# Fitting a helical minibinder to the sheet of CyaY

An exposed β-sheet poses an awkward chemical problem: a binder must shield nonpolar side chains from water while accommodating the polar and charged groups among them. On the iron-sulfur cluster assembly protein CyaY from Burkholderiales, the site mixes tryptophan and aliphatic residues with histidines, lysines and an arginine, spread over several strands, their loops and a short helix.

The target sequence: MNDLPQTDYLSLADAMLSRVEAAADAVDIDSKREGSVLTLELDNDEKIIINLQAPLQELWLASKSGAHHFRYGAGQWLDTRSGLRFEDLVQQAVRQQGGPLLAPL

The starting minibinder, 73 residues long: MTARERERARLKVILAQEQAGLAWLRSLIRYFFPDVDDNGNAPEEDRRADAQHDDLAEFLEDEIAETKARLAQ

All structures and binding outcomes described here come from computation, not measurement. Each variant is made from and compared with the current lead, initially the starting design, and its mutations are kept only where stated. Mutations always refer to the binder.

## 1. His53Thr/Leu56Ala

In the binder's third helix, His53 lies against target Ala62, Gly66 and Ala67 and hydrogen-bonds to the backbone of Ser63. Binder Leu56 touches target Trp60 and His69.

With both shortened, the modelled interface deteriorates sharply, and the binder cannot be placed reliably. Lost packing and a lost hydrogen bond are plausible causes, though the two mutations cannot be judged separately.

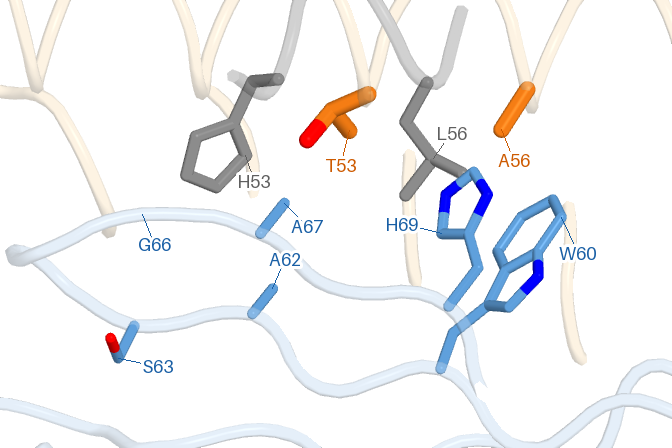
His53Thr/Leu56Ala near target Trp60, Ser63 and Ala67, with old side chains in gray, new ones in orange and target residues in blue. Only one of the repeated predictions is pictured each time, with dashes for its possible hydrogen bonds; the description keeps to bonds found in a majority of the models.

## 2. Tyr31Trp/Phe32Gln

In the binder's first helix, Tyr31 rests on target Lys47, while Phe32 covers target Ile49, Ala62, Ser63 and Lys64.

This variant underperforms badly in silico and yields no trustworthy arrangement. A polar amide may be a poor substitute for the phenyl ring, or the larger indole may not fit.

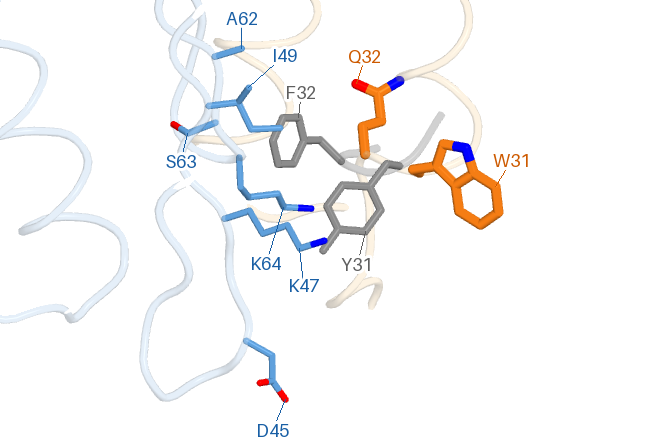
Tyr31Trp/Phe32Gln superimposed on the current lead's pose, near target Lys47, Ile49 and Lys64.

## 3. Leu56Phe/Phe59Ile

Binder Leu56 contacts target Trp60 and His69. One turn along, binder Phe59 meets the target's own Leu56, as well as Glu58 and His69.

The modelled interface becomes far worse, leaving the new contacts uncertain. A ring at position 56 could crowd the sheet, while removing one at 59 could leave a gap.

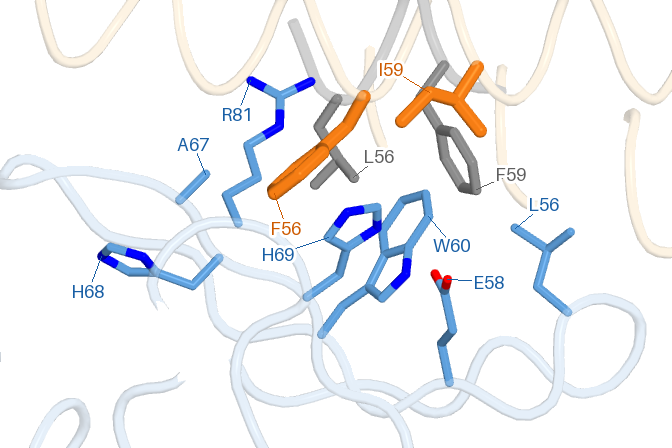
Leu56Phe/Phe59Ile beside target Leu56, Glu58, Trp60 and His69.

## 4. Ala49Thr

The methyl group of binder Ala49, in the third helix, sits against Ser65 in a target loop.

Threonine here underperforms severely in silico, and no dependable binding geometry emerges. Its branched side chain probably needs more room than this close approach allows.

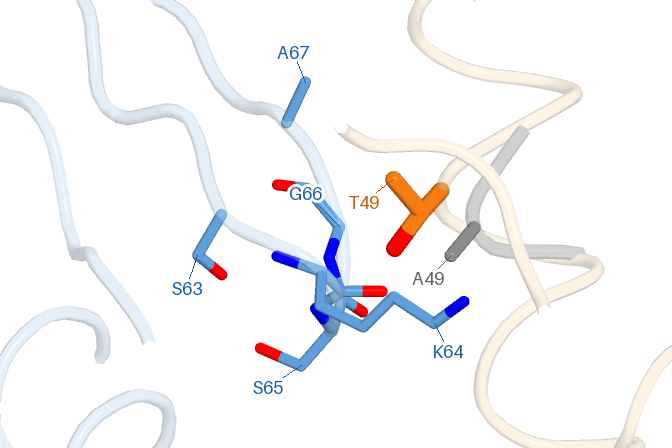
Ala49Thr superimposed on the current lead's pose, near target Lys64, Ser65 and Gly66.

## 5. Glu18Phe/Phe59Ile

Glu18, in the binder's first helix, touches target Pro55. Binder Phe59 lies against target Leu56, Glu58 and His69.

The modelled interface improves greatly, and both mutations enter the current lead. Phe18 covers target Pro55 and Leu56, Ile59 meets target Trp60 and His69, and binder Leu56 gains contact with target Ala67. A ring plausibly suits the nonpolar proline and leucine better than a carboxylate does, although neither mutation is tested alone.

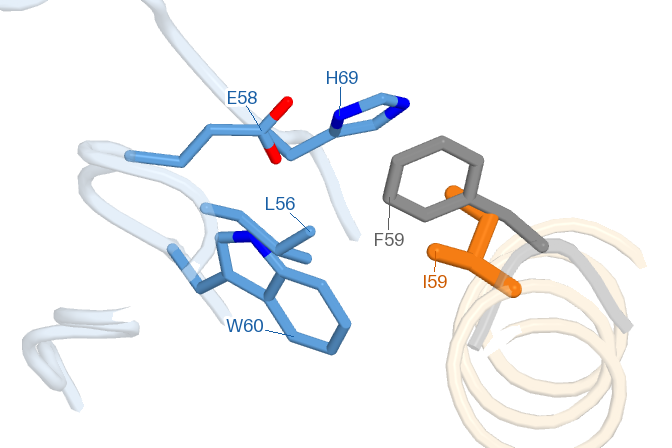
Phe59Ile among target Leu56, Glu58, Trp60 and His69.

## 6. Gln17Thr

Gln17, in the binder's first helix, also leans on target Pro55.

The modelled interface is essentially unchanged, so glutamine stays. Threonine touches the same proline, suggesting that this contact does not depend on the amide.

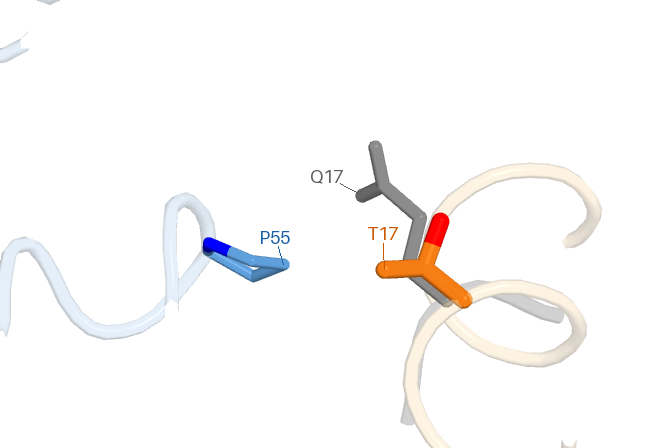
Gln17Thr next to target Pro55.

## 7. Asp46Thr/Gln52Glu

In the current lead's third helix, Asp46 only grazes target Lys64. Binder Gln52 rests against target Ala67 and hydrogen-bonds to its backbone.

The pair outperforms the current lead in silico and is carried forward. Thr46 makes no persistent target contact, while Glu52 keeps the Ala67 interactions and adds packing and a salt bridge with target Arg81. Charge pairing may help, but its effect cannot be separated from that of replacing Asp46.

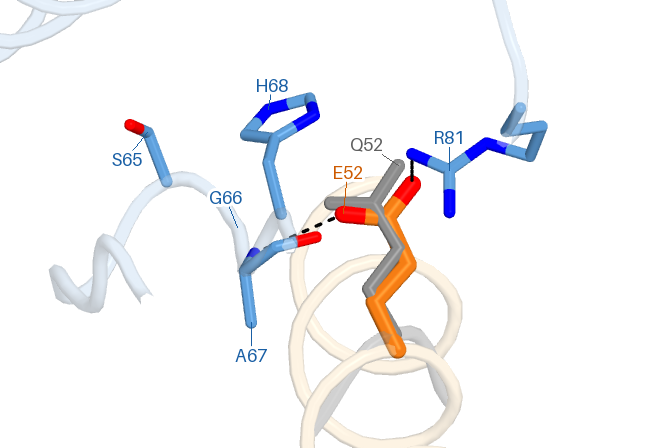
Gln52Glu near target Ala67 and Arg81.

## 8. Trp24Leu

From the binder's first helix, Trp24 spreads across target Val37, Ile49 and Asn51.

With leucine the modelled interface improves, and this variant becomes the current lead. Leu24 touches only Val37, but binder Leu60 now reaches target Gln53. Removing the bulky indole may let the helices settle more comfortably, so a residue with more contacts is not necessarily a better fit.

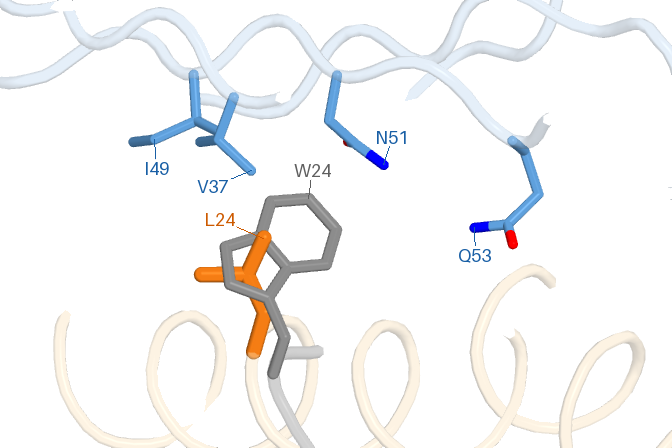
Trp24Leu over target Val37, Ile49, Asn51 and Gln53.

## 9. Leu60Arg

Leu60, in the binder's third helix, sits against target Gln53 and Trp60.

Arginine makes the modelled interface deteriorate steeply, with no convincing placement of the binder. The likely cost is forcing a long, charged side chain into a space suited to compact hydrocarbon.

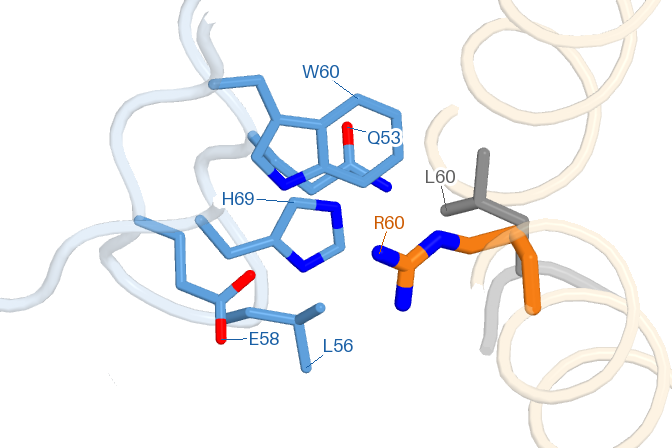
Leu60Arg beside target Gln53, Glu58 and Trp60.

## 10. Phe32Val

Binder Phe32 spans target Ile49, Ala62, Ser63 and Lys64.

Valine underperforms in silico. Of those partners it keeps only Lys64, and binder Tyr31, Phe33 and Leu60 lose contact with target Lys47, Lys64 and Gln53, respectively. Binder Leu24 and Leu28 pick up target Asn51 and Ala62, apparently without compensating. Valine is nonpolar but seems too short to fill the ring's place.

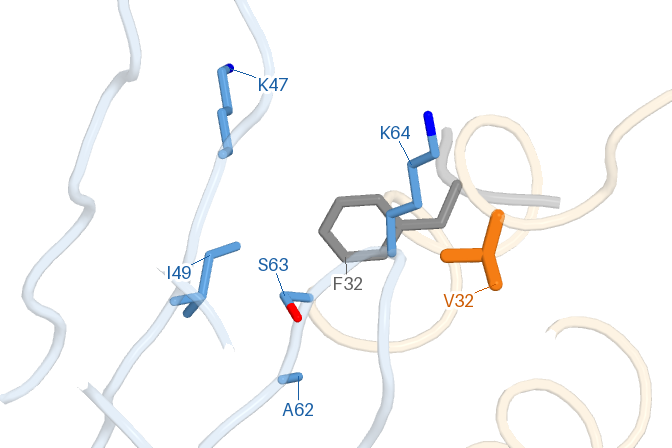
Phe32Val near target Ile49, Ala62, Ser63 and Lys64.

## 11. Phe32Tyr/Ile59Glu

This variant adds a hydroxyl to binder Phe32, which lies over target Ile49 and Ala62 through Lys64. It also puts an acid in place of Ile59, which contacts target Trp60 and His69.

A large deterioration of the modelled interface follows. Tyr32 hydrogen-bonds to the backbone of target Lys47 but leaves Ile49 and Ala62. Glu59 hydrogen-bonds to target His69 but sits near the negative charge of target Glu58. Binder Tyr31, Phe33 and Leu60 also lose contacts. Poorer packing and repulsion probably outweigh the new hydrogen bonds.

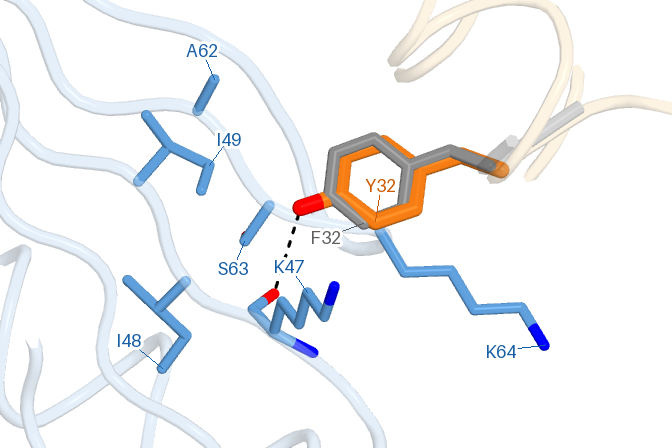
Phe32Tyr near target Lys47, Ile49, Ser63 and Lys64.

## 12. Lys12Glu/Leu56Phe

Lys12, in the binder's first helix, has no stable partner on the target. Binder Leu56 lies against target Trp60 and Ala67.

In silico, the combination underperforms. Glu12 remains unengaged, while Phe56 adds target His68 and His69 to the existing contacts. However, binder Glu52 loses its packing with target Ala67 and its salt bridge to Arg81, and binder Ile59 parts from target Trp60. The ring may gain contacts at its neighbours' expense, though the charge reversal could also matter.

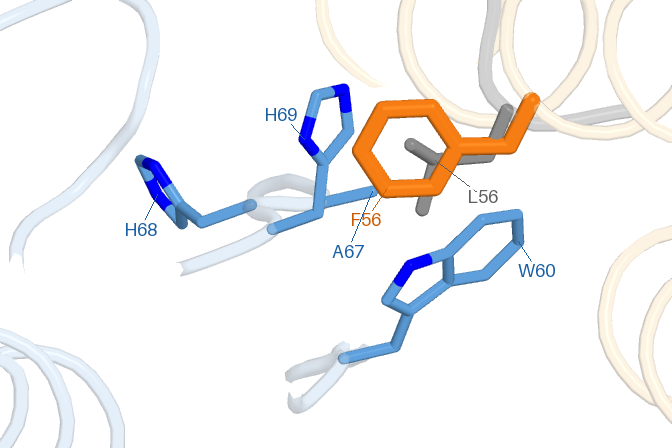
Leu56Phe among target Trp60, Ala67, His68 and His69.

## 13. Glu52Met

Binder Glu52 hydrogen-bonds to the backbone of target Ala67 and pairs with target Arg81.

Methionine performs about equally in silico, and glutamate is retained. Met52 gives up both polar interactions and lies along target Gly66, Ala67 and His68. Nonpolar packing can apparently stand in for them.

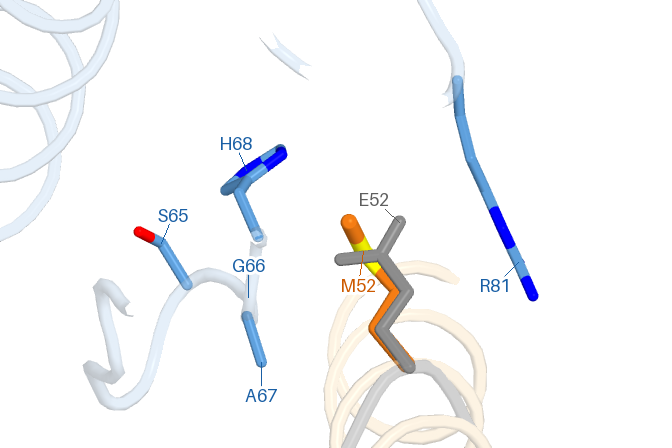
Glu52Met beside target Gly66, Ala67, His68 and Arg81.

## 14. Glu63His

Farther along the binder's third helix, Glu63 touches target Leu56.

The modelled interface holds roughly steady, and the mutation is not kept. Histidine touches the same leucine, so the negative charge seems unimportant here.

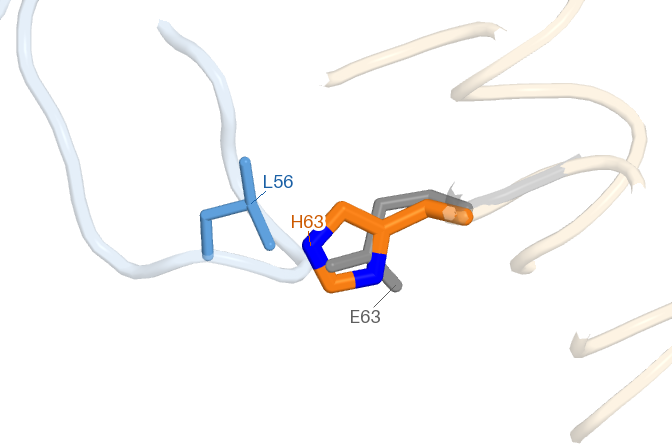
Glu63His next to target Leu56.

## 15. Leu24Phe/Ile59Leu

Binder Leu24 contacts target Val37, and binder Ile59 contacts target Trp60 and His69.

The computed result is about level with the current lead, which stays in place. Phe24 reaches target Ile49 as well as Val37, whereas Leu59 only brushes target Leu56, Trp60 and His69. Both mutations may be neutral, or a gain may offset a loss.

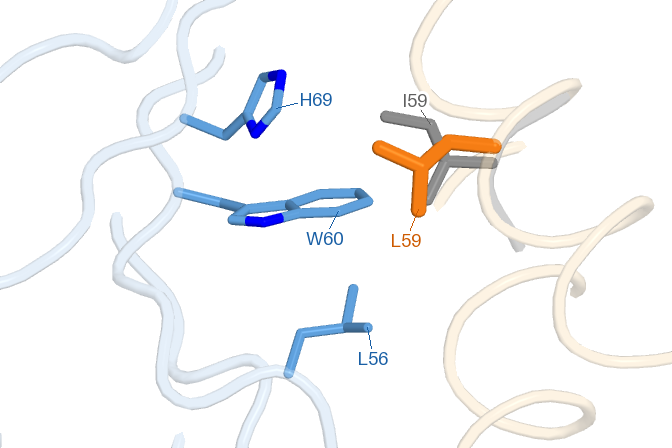
Ile59Leu near target Leu56, Trp60 and His69.

## 16. Leu56Ile/Ile59Thr

Binder Leu56 and Ile59 share target Trp60, and also touch target Ala67 and His69, respectively.

Here the modelled interface deteriorates. Ile56 keeps its partners and adds target His69, but Thr59 makes no lasting contact. Target Gln53 trades binder Leu60 for Phe18, and binder Leu24 gains target Asn51. Reduced nonpolar cover at position 59 is a reasonable explanation, although altered branching at 56 may contribute.

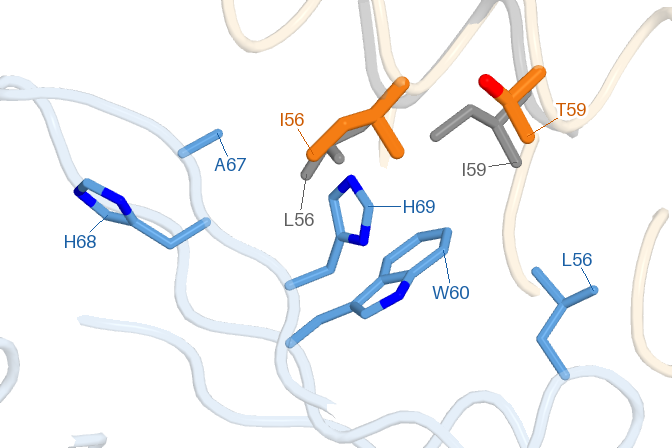
Leu56Ile/Ile59Thr beside target Trp60, Ala67 and His69.

## 17. Phe18Arg/Leu28Phe

In the binder's first helix, Phe18 covers target Pro55 and Leu56, while Leu28 rests on target Ile49.

The variant underperforms by a wide margin in silico. Arg18 merely skims the ring's former partners, while Phe28 still meets Ile49. Binder Gln17 and Leu60 lose target Pro55 and Gln53, although binder Asp55 gains a salt bridge to target Arg81. Uncovering the nonpolar patch probably hurts, and extra bulk at 28 may too.

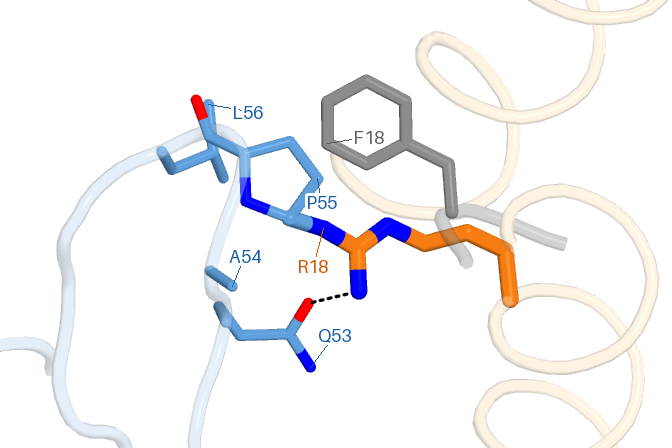
Phe18Arg near target Gln53, Pro55 and Leu56.

## The final design and what the target wants

The best design overall is variant 8, which carries Glu18Phe/Trp24Leu/Asp46Thr/Gln52Glu/Phe59Ile. It far outperforms the starting design in silico, and its interface is predicted with confidence.

Its sequence: MTARERERARLKVILAQFQAGLALLRSLIRYFFPDVDDNGNAPEETRRADAEHDDLAEILEDEIAETKARLAQ

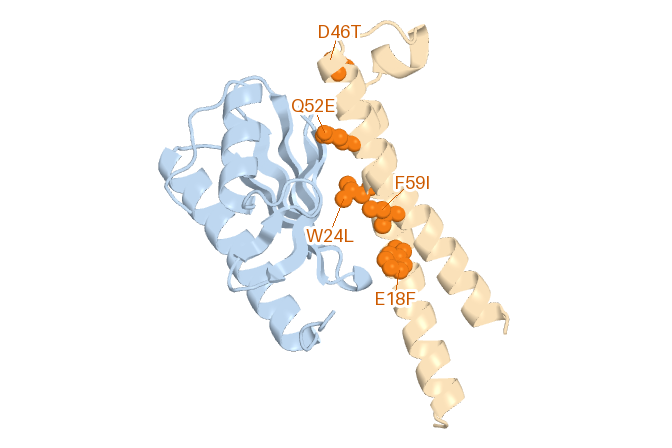
The final complex, with the target in pale blue, the binder in pale orange and side chains that differ from the start as orange spheres.

The predictions favor nonpolar side chains of well-matched size on two binder helices. On the first, that means Phe18 over target Pro55 and Leu56, something smaller than tryptophan at 24 against target Val37, and Leu28 and Phe32 over target Ile49. On the third, aliphatic residues at binder positions 56, 59 and 60 surround target Trp60.

Along the target loop, the predictions favor keeping binder Ala49 small and, less certainly, keeping His53, which hydrogen-bonds to the backbone of target Ser63 and Gly66. Binder position 52 accepts glutamate or methionine, and 17 and 63 tolerate the replacements tried.

The clearest things to avoid in the binder, by these predictions, are threonine at 49, arginine at 60 and valine at 32. Paired mutations also caution against charge at 18, polar residues at 32 or 59, and a ring or alanine at 56. Extra hydrogen bonds and salt bridges appear not to rescue a modelled interface whose nonpolar packing is disrupted.